# Nanobody design against vitelline membrane outer layer protein 1 homolog

The target is vitelline membrane outer layer protein 1 homolog from Hyloidea.

Target sequence: MLPVLLLLGTLQNLVVAETIISVPNGAPWGDWGPMETCDEDTIIQGFQLKVEKPRGRLIDDTALNGIALYCTKNSSWEVVKIIKSAEGPFGTWRPVIWCHSGFLKNFTLRVEFKVRGDNTAANNIKFTCSDGSVVEGNGLSWGTYGPWSYDCNKGLRGIQTKVQGRRGAFRDEVGLTDVKFMCR

Starting nanobody, numbered sequentially along the chain: QVQLQESGGGLVQAGGSLRLSCAASGRTLSDLAMGWFRQAPGKEREFVAAVFWEFDYSYNADSVKGRFTISRDNAKNTVSLQMNSLKPEDTAVYYCAAGNRNKFRAASADYWGQGTQVTVSS

Modelled complex:
């Protein structure tokens, strides 16, 4: 009992030190969804965006509403699981974007800060693939990209998104405000 | 809670084509994978093709890639399997199925149709 408990405690402490990558330019408001992960024997080679298109003069109120990651078999590009975290209710999923080869390893987020700064929107994302190429999402063109995250040297394993939810009967700013990824 | 009804099976010559259809009713499909399994006589049921409904993303088993195409019609809650270049080894009962999008490939579907026979003659 005691040697097993000490070993399990030590292993849990070492395993709990999972690497999470993030960027500094996401918004502080909204609620984090659950961490969703691919299976142990898969890699993440593609992503898909849920995008709310502009509605006339309110272009600044549009945002990404979701991000999905495609878990594949390493050698075959066979999709075995699609993972997502929290998402907003608006928009549609645009076509999946793939690395040319390899897997997603880091990211940068395109964020638009409104005049008062209380209506921040994540509008697009880029990833570096393990082959060195960069793939850009098919999101929106507003805002600017911030700093790149650190690398997940073995690629991404999981996703967690932060979404600002609906407030009251009127349409509030609803959409993705931040994202972080778990490394393999 | 989900009812699945297949149609379109039958007898076809090798090299021919068939189109299977499956209608779903009873609940929303947005969180499901939906698609097809098949079972030849004396063999275990095997995965053929699926669509992840919400994402409109589809995939096929290696044995049918390039020959079979799955598609969905969101307005009618249907999936269709276009089967081209049919071979005698494609002879089987084809089952429409739906289930958790993260477990579907392991034949862990939650809902199953009654099956439709496809017979490919030499």
């Amino acid at each position: 009992m005691l040697p097993v408990l000490l070993l399990l405690g030590t292993l849990q402490n070492l395993v709990v030190a999972e690497t999470i990558i993030s960027v500094p330019n996401g918004a502080p408001w909204g609620d984090w969804g659950p961490m969703e992960t691919c299976d142990e024997d898969t890699i993440i080679q593609g992503f898909q965006l849920k995008v709310e298109k502009p509605r006339g003069r309110l272009i600044d109120d549009t945002a990404l509403n979701g991000i999905a990651l495609y878990c594949t078999k390493n050698s075959s590009w066979e999709v075995v699981k699609i993972i997502k975290s929290a998402e907003g209710p608006f928009g549609t999923w645009r076509p999946v974007i793939w690395c040319h080869s390899g897997f997603l390893k880091n990211f940068t987020l395109r964020v638009e800060f409104k005049v008062r700064g209380d209506n921040t929107a994540a509008n697009n994302i880029k990833f570096t693939c393990s082959d060195g190429s960069v793939v850009e999402g098919n999101g929106l063109s507003w805002g600017t990209y911030g700093p790149w995250s650190y690398d997940c040297n073995k690629g991404l394993r999981g996703i967690q998104t932060k979404v600002q939810g609906r407030r009251g009967a009127f349409r509030d700013e609803v959409g993705l405000t931040d994202v972080k990824f778990m490394c393999r | 809670q989900v009812q699945l009804q297949e149609s379109g099976g039958g007898l076809v010559q090798a090299g021919g084509s068939l189109r299977l259809s499956c209608a779903a009713s009873g609940r929303t499909l947005s969180d499901l994978a939906m698609g097809w399994f098949r079972q030849a006589p004396g063999k275990e049921r095997e995965f053929v093709a699926a669509v992840f409904w919400e994402f409109d993303y589809s995939y096929n088993a290696d044995s049918v890639k390039g020959r079979f195409t799955i598609s969905r019609d969101n307005a009618k809650n249907t999936v269709s399997l276009q089967m081209n270049s049919l071979k005698p080894e494609d002879t089987a009962v084809y089952y429409c199925a739906a289930g958790n999008r993260n477990k579907f490939r392991a034949a862990s579907a939650d809902y199953w149709g009654q099956g439709t026979q496809v017979t490919v003659s030499s």

All structures and effects on binding described here are a model's predictions, and none has been measured.

## E54Q + R105T

In the binder's CDR2, E54 forms a salt bridge with target K84 and hydrogen-bonds to target W93, though it lies near the like-charged E87. In CDR3, R105 pairs with target E78.

The predicted effect is negative. The model cannot place the mutant reliably, perhaps because neutral side chains cannot sustain either salt bridge.

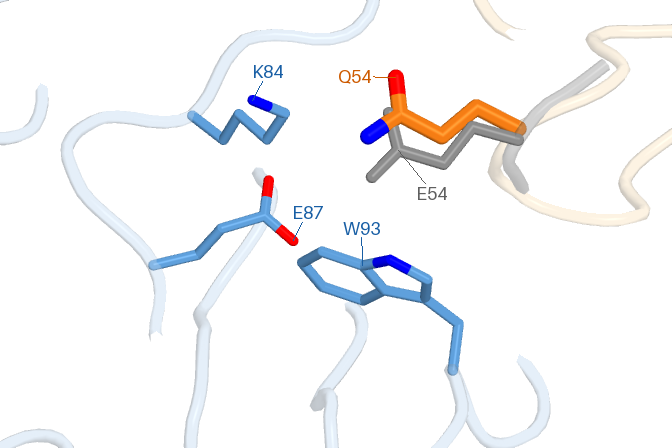
E54Q beside target K84, E87 and W93, with the old side chain gray, the new one orange and target residues blue. Dashes in these pictures mark polar contacts in a single prediction; the discussion ignores those that don't recur across predictions.

## R101L

Binder R101, in CDR3, sits near another positive charge, target K84.

Leucine here is predicted to be harmful, and the binding mode becomes uncertain. Removing a repulsion might have been expected to help, so the contacts do not explain this result.

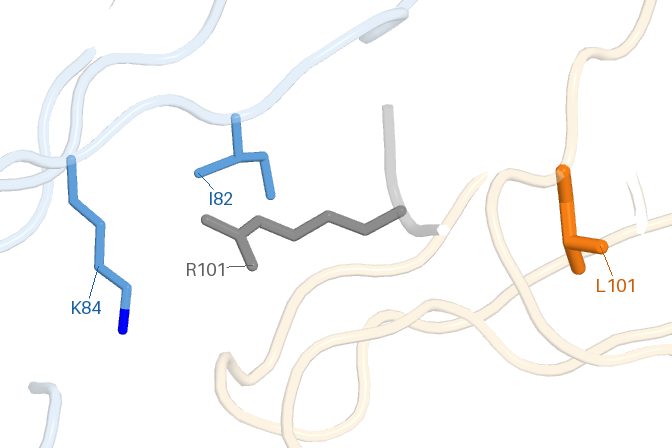
Overlay of R101L near target I82 and K84.

## F55Y + Y57Q + R101S

Two CDR2 rings reach a largely hydrophobic patch: F55 lies against target Q48, A68, I82, K84 and W93, and Y57 against Y70, V79, V96 and W98. Binder R101 neighbors target K84.

The calculation strongly disfavors this mutant and finds no dependable placement. More polar side chains probably suit the patch poorly, although no single edit can be blamed.

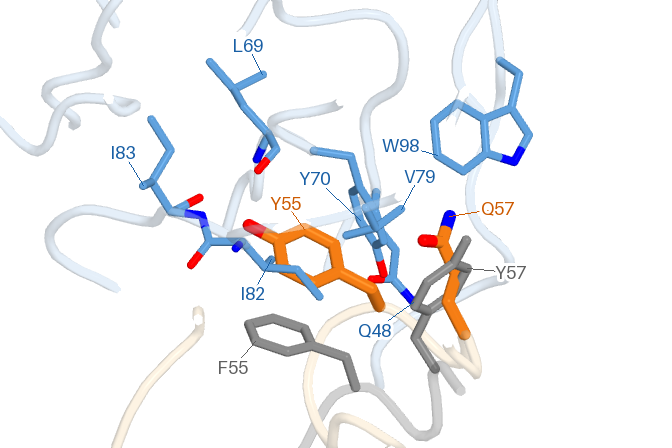
Overlay of F55Y + Y57Q with target Q48, L69, Y70, V79, I82, I83 and W98.

## Y57A

This edit trims the binder's Y57, which rests among target Y70, V79, V96 and W98, to a methyl group.

It is predicted to be very harmful, leaving no well-defined complex. The tyrosine likely supplies buried surface that alanine is too small to replace.

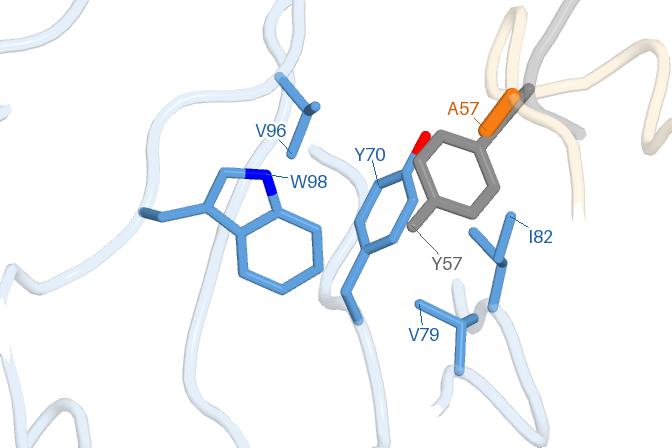
Overlay of Y57A with target Y70, V79, I82, V96 and W98.

## E54Q + F55M + Y57L

Binder E54 pairs with target K84, while F55 and Y57 cover the patch that includes target I82, W93 and W98.

The predicted effect is strongly negative, and the docking is unresolved. Methionine and leucine remain hydrophobic, so ring shape may matter, but the simultaneous loss of the acid clouds that inference.

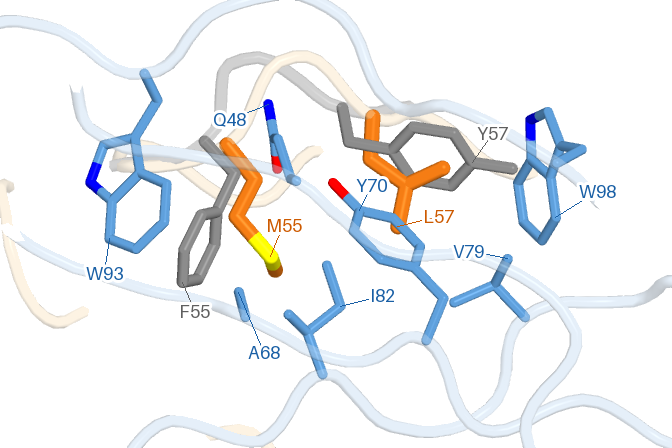
Overlay of F55M + Y57L with target Q48, A68, Y70, V79, I82, W93 and W98.

## F52L + Y59R

Both positions are in the binder's CDR2. F52 leans on target I82, and Y59 only grazes target V79.

The pair is heavily disfavored by the calculation, which settles on no clear arrangement. Leucine may fall short of I82, or arginine may be ill suited to a spot beside valine.

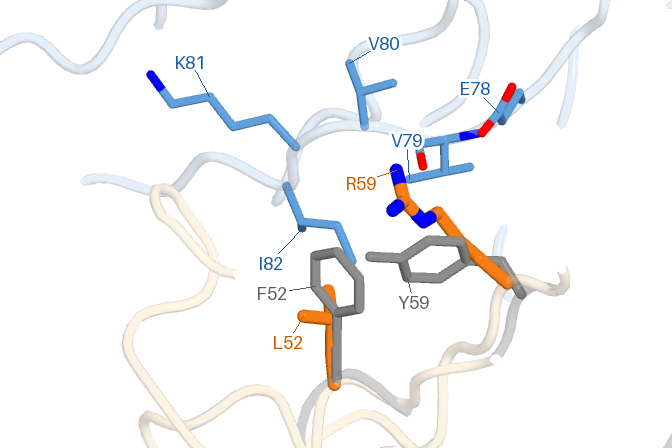
Overlay of F52L + Y59R with target E78, V79, V80, K81 and I82.

## R105F

The binder's R105 lies along target E78 and pairs with its charge.

Phenylalanine is predicted to be very harmful. No trustworthy complex emerges, plausibly because a nonpolar ring offers nothing to a carboxylate.

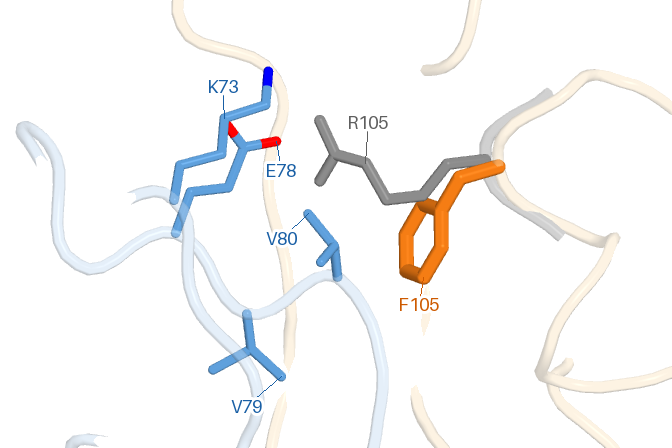
Overlay of R105F with target K73, E78, V79 and V80.

## R105W

Here tryptophan replaces the same binder arginine, the partner of target E78.

The predicted effect is strongly negative, again with an uncertain placement. A larger ring with a hydrogen-bond donor apparently cannot stand in for a flexible, positive side chain.

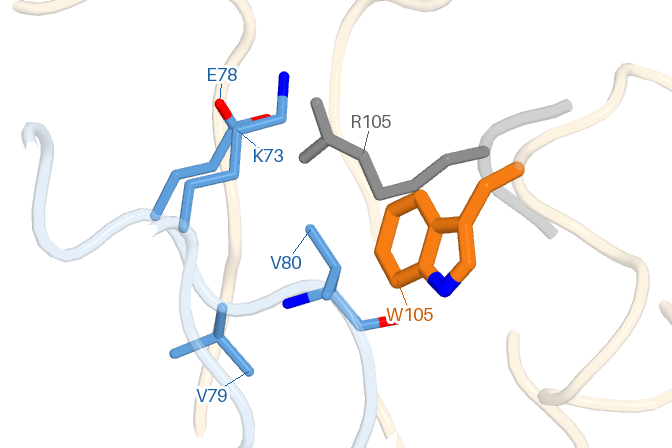
Overlay of R105W with target K73, E78, V79 and V80.

## L32Y + K103R

Neither L32 in the binder's CDR1 nor K103 in its CDR3 makes lasting contact with the target.

The calculation favors this mutant, which becomes the best design so far. Y32 stays out of contact, but R103 forms a salt bridge with target D39 and lies against K81 despite their like charges. Binder F47 and Y59 gain contact with target E78, and F52 with V79. Meanwhile, binder F55, N102 and R105 stop resting against target Q48, K81 and E78, respectively. Arginine's reach toward D39 is a plausible cause of the gain, though neither edit is tested alone.

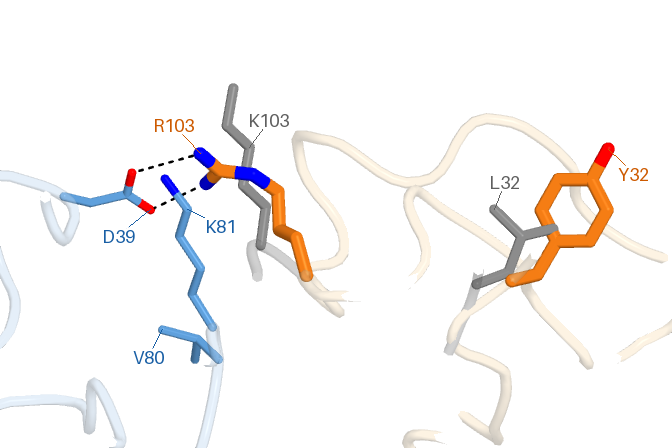
Overlay of L32Y + K103R with target D39, V80 and K81.

## Y57S

In the updated design, binder Y57 still nestles against target Y70, V79, V96 and W98.

Serine is predicted to be very harmful, and the model loses track of the binding mode. As with alanine, a small residue probably leaves the patch uncovered, and a hydroxyl does not compensate.

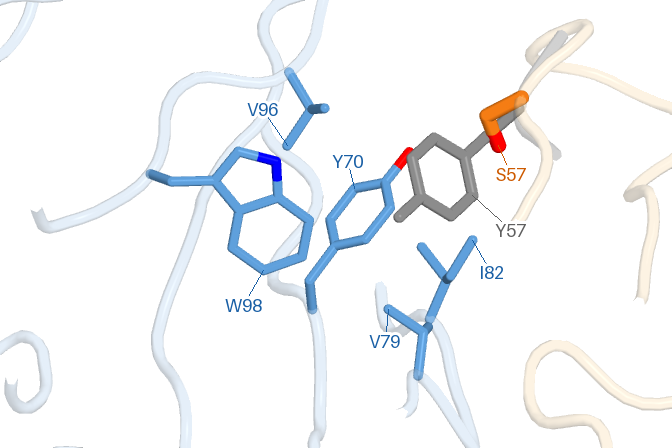
Overlay of Y57S with target Y70, V79, I82, V96 and W98.

## F52W + N102M + F104L

Binder F52 touches target V79 and I82. In CDR3, N102 and F104 make backbone-to-backbone hydrogen bonds with target I82 and V80, respectively, and N102 has a further hydrogen bond to the I82 backbone.

The predicted effect is strongly negative, with no convincing docking. Tryptophan may crowd the site, or the CDR3 edits may disturb the loop shape that aligns the backbones.

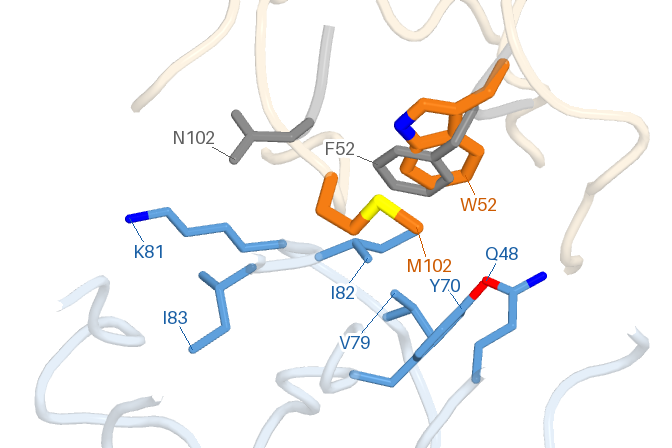
Overlay of F52W + N102M with target Q48, Y70, V79, K81, I82 and I83.

## W53F + Y59L + A107S

Binder Y59 now touches target W77 and E78 and hydrogen-bonds to the E78 backbone. W53 in CDR2 and A107 in CDR3 have no persistent target contacts.

This mutant is strongly favored by the calculation, and its edits all join the best design so far. L59 rests against target E78 and V79, giving up the hydrogen bond, while F53 and S107 remain out of contact. A smaller residue at 59 may fit more easily, or the other edits may adjust the loops. The contacts do not reveal which matters.

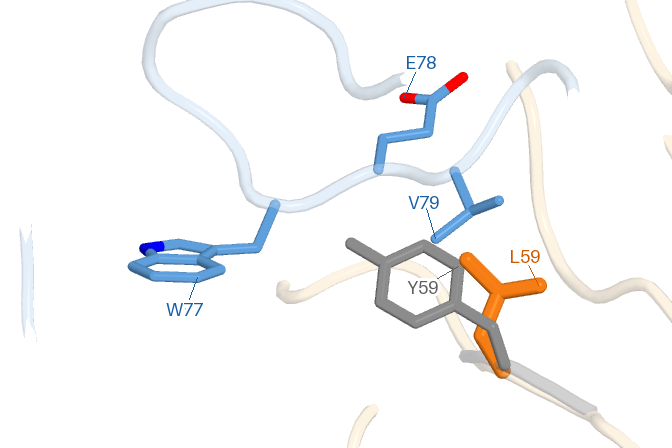
Y59L beside target W77, E78 and V79.

## Y57I + L59I + R103K

Binder Y57 occupies the patch around target Y70 and W98, L59 meets target E78 and V79, and R103 lies along target K81.

The combination is predicted to be very harmful and cannot be placed with confidence. Losing the tyrosine is a likely cause, given the alanine and serine results, but the other edits may contribute.

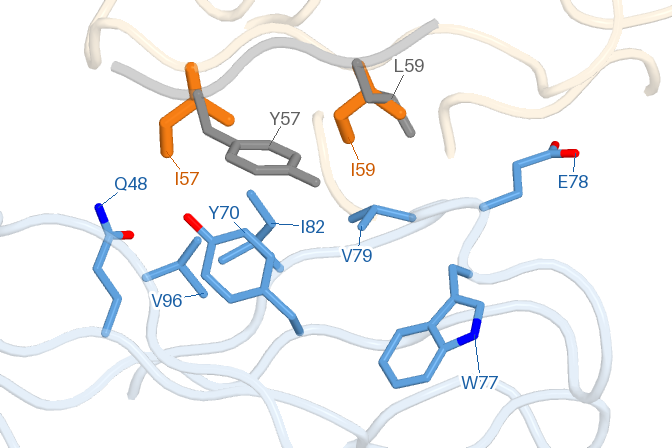
Overlay of Y57I + L59I with target Q48, Y70, W77, E78, V79, I82 and V96.

## N100K

The binder's N100, in CDR3, has no consistent contact with the target.

The predicted effect is positive, and lysine is carried into the best design so far. K100 makes no stable contact either, but its neighbor R101 gains a salt bridge with target E36. Binder F55 loses its contact with target K84 and a backbone hydrogen bond with Q48. The benefit seems indirect, perhaps from repositioning CDR3 or adding positive charge toward an acidic region.

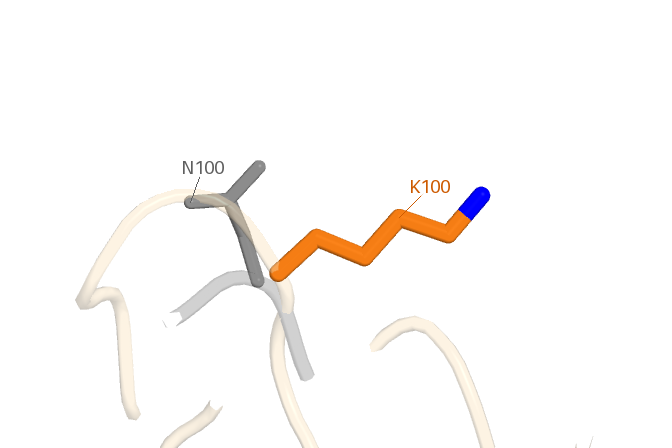
N100K, with no target residue close enough to be drawn.

## F55L + F104L + R105H

Binder F55 sits against target Q48, A68, I82 and W93, and F104 bonds through its backbone to target V80. R105 now touches V80 and forms salt bridges with target D39 and D41.

The calculation strongly disfavors this mutant. The nanobody shifts, and none of the new residues keeps a regular target contact. Shrinking F55 and replacing arginine with a shorter, mostly neutral histidine may loosen both the hydrophobic and the charged anchors.

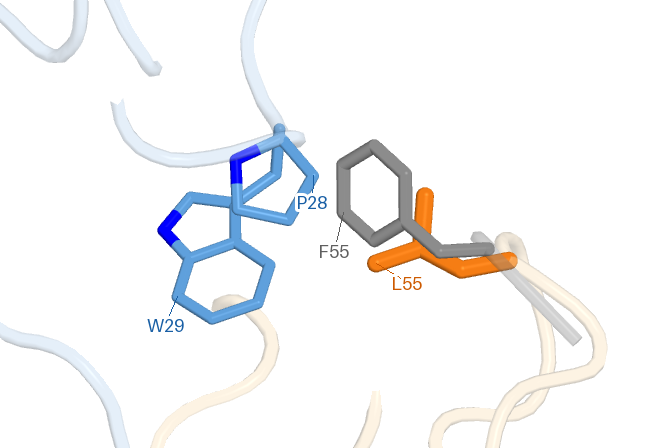
Overlay of F55L with target P28 and W29.

## Y57E + R103K

Binder Y57 contacts target Y70, V79, V96 and W98, while R103 pairs with target D39 and lies against K81.

The predicted effect is strongly negative, and the complex is left ill defined. Burying glutamate in a hydrophobic patch is probably costly, and lysine may pair with D39 less readily than arginine.

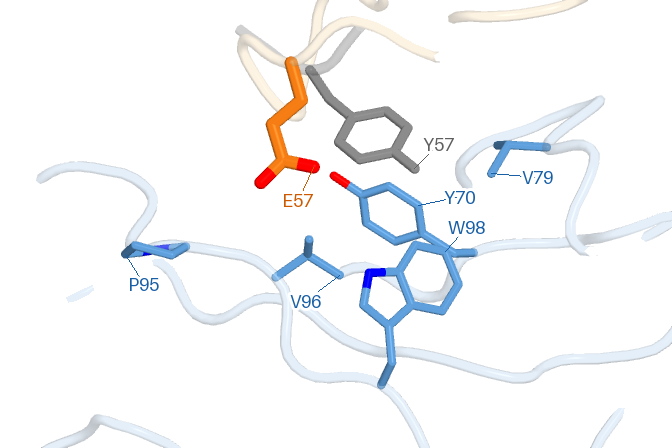
Overlay of Y57E with target Y70, V79, P95, V96 and W98.

## L59S

The binder's L59 rests against target E78 and V79.

Serine is predicted to be harmless but brings no gain, so the best design so far keeps leucine. S59 has no enduring target contact, which suggests that leucine's contacts add little. If Y59L helped earlier, removing tyrosine may have mattered more than adding leucine.

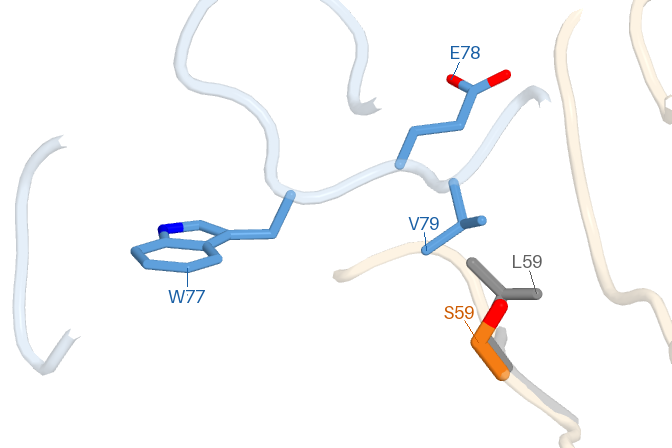
L59S beside target W77, E78 and V79.

## The best design and what the target prefers

The best design overall carries L32Y + W53F + Y59L + N100K + K103R + A107S. The calculation strongly favors it over the start and models its interface with confidence.

Final sequence: QVQLQESGGGLVQAGGSLRLSCAASGRTLSDYAMGWFRQAPGKEREFVAAVFFEFDYSLNADSVKGRFTISRDNAKNTVSLQMNSLKPEDTAVYYCAAGKRNRFRASSADYWGQGTQVTVSS

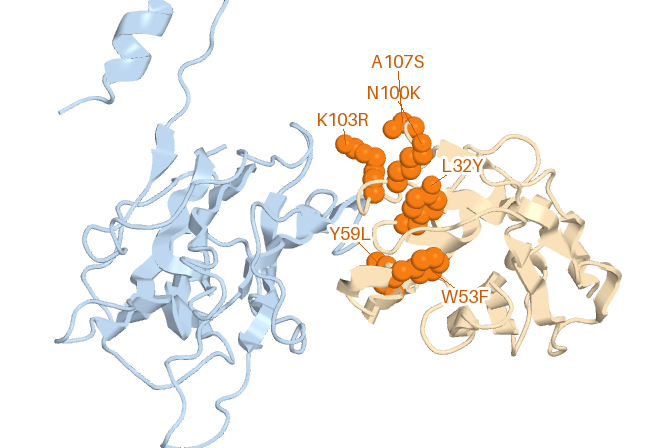
The final complex, with the target pale blue, the binder pale orange and side chains that differ from the start as orange spheres.

The predictions favor aromatic CDR2 residues over the target's hydrophobic patch. Binder Y57, against target Y70, V79, V96 and W98, has the clearest support. F55, against target Q48, A68, I82 and W93, and F52, against V79 and I82, also look worth keeping, though they are only edited in combinations. The same caveat applies to binder E54, which pairs with target K84.

In CDR3, the predictions favor positive side chains: R101 for target E36, R103 for D39, and R105 for D39 and D41, with lysine at 100 apparently helping indirectly. The loop should also keep the shape that lets binder N102 and F104 bond to the backbone of target I82 and V80.

Binder position 59 is more forgiving, accepting leucine or serine. The edits to avoid, by these predictions, are those that shrink or replace Y57, put leucine at 101, or trade R105 for an aromatic ring.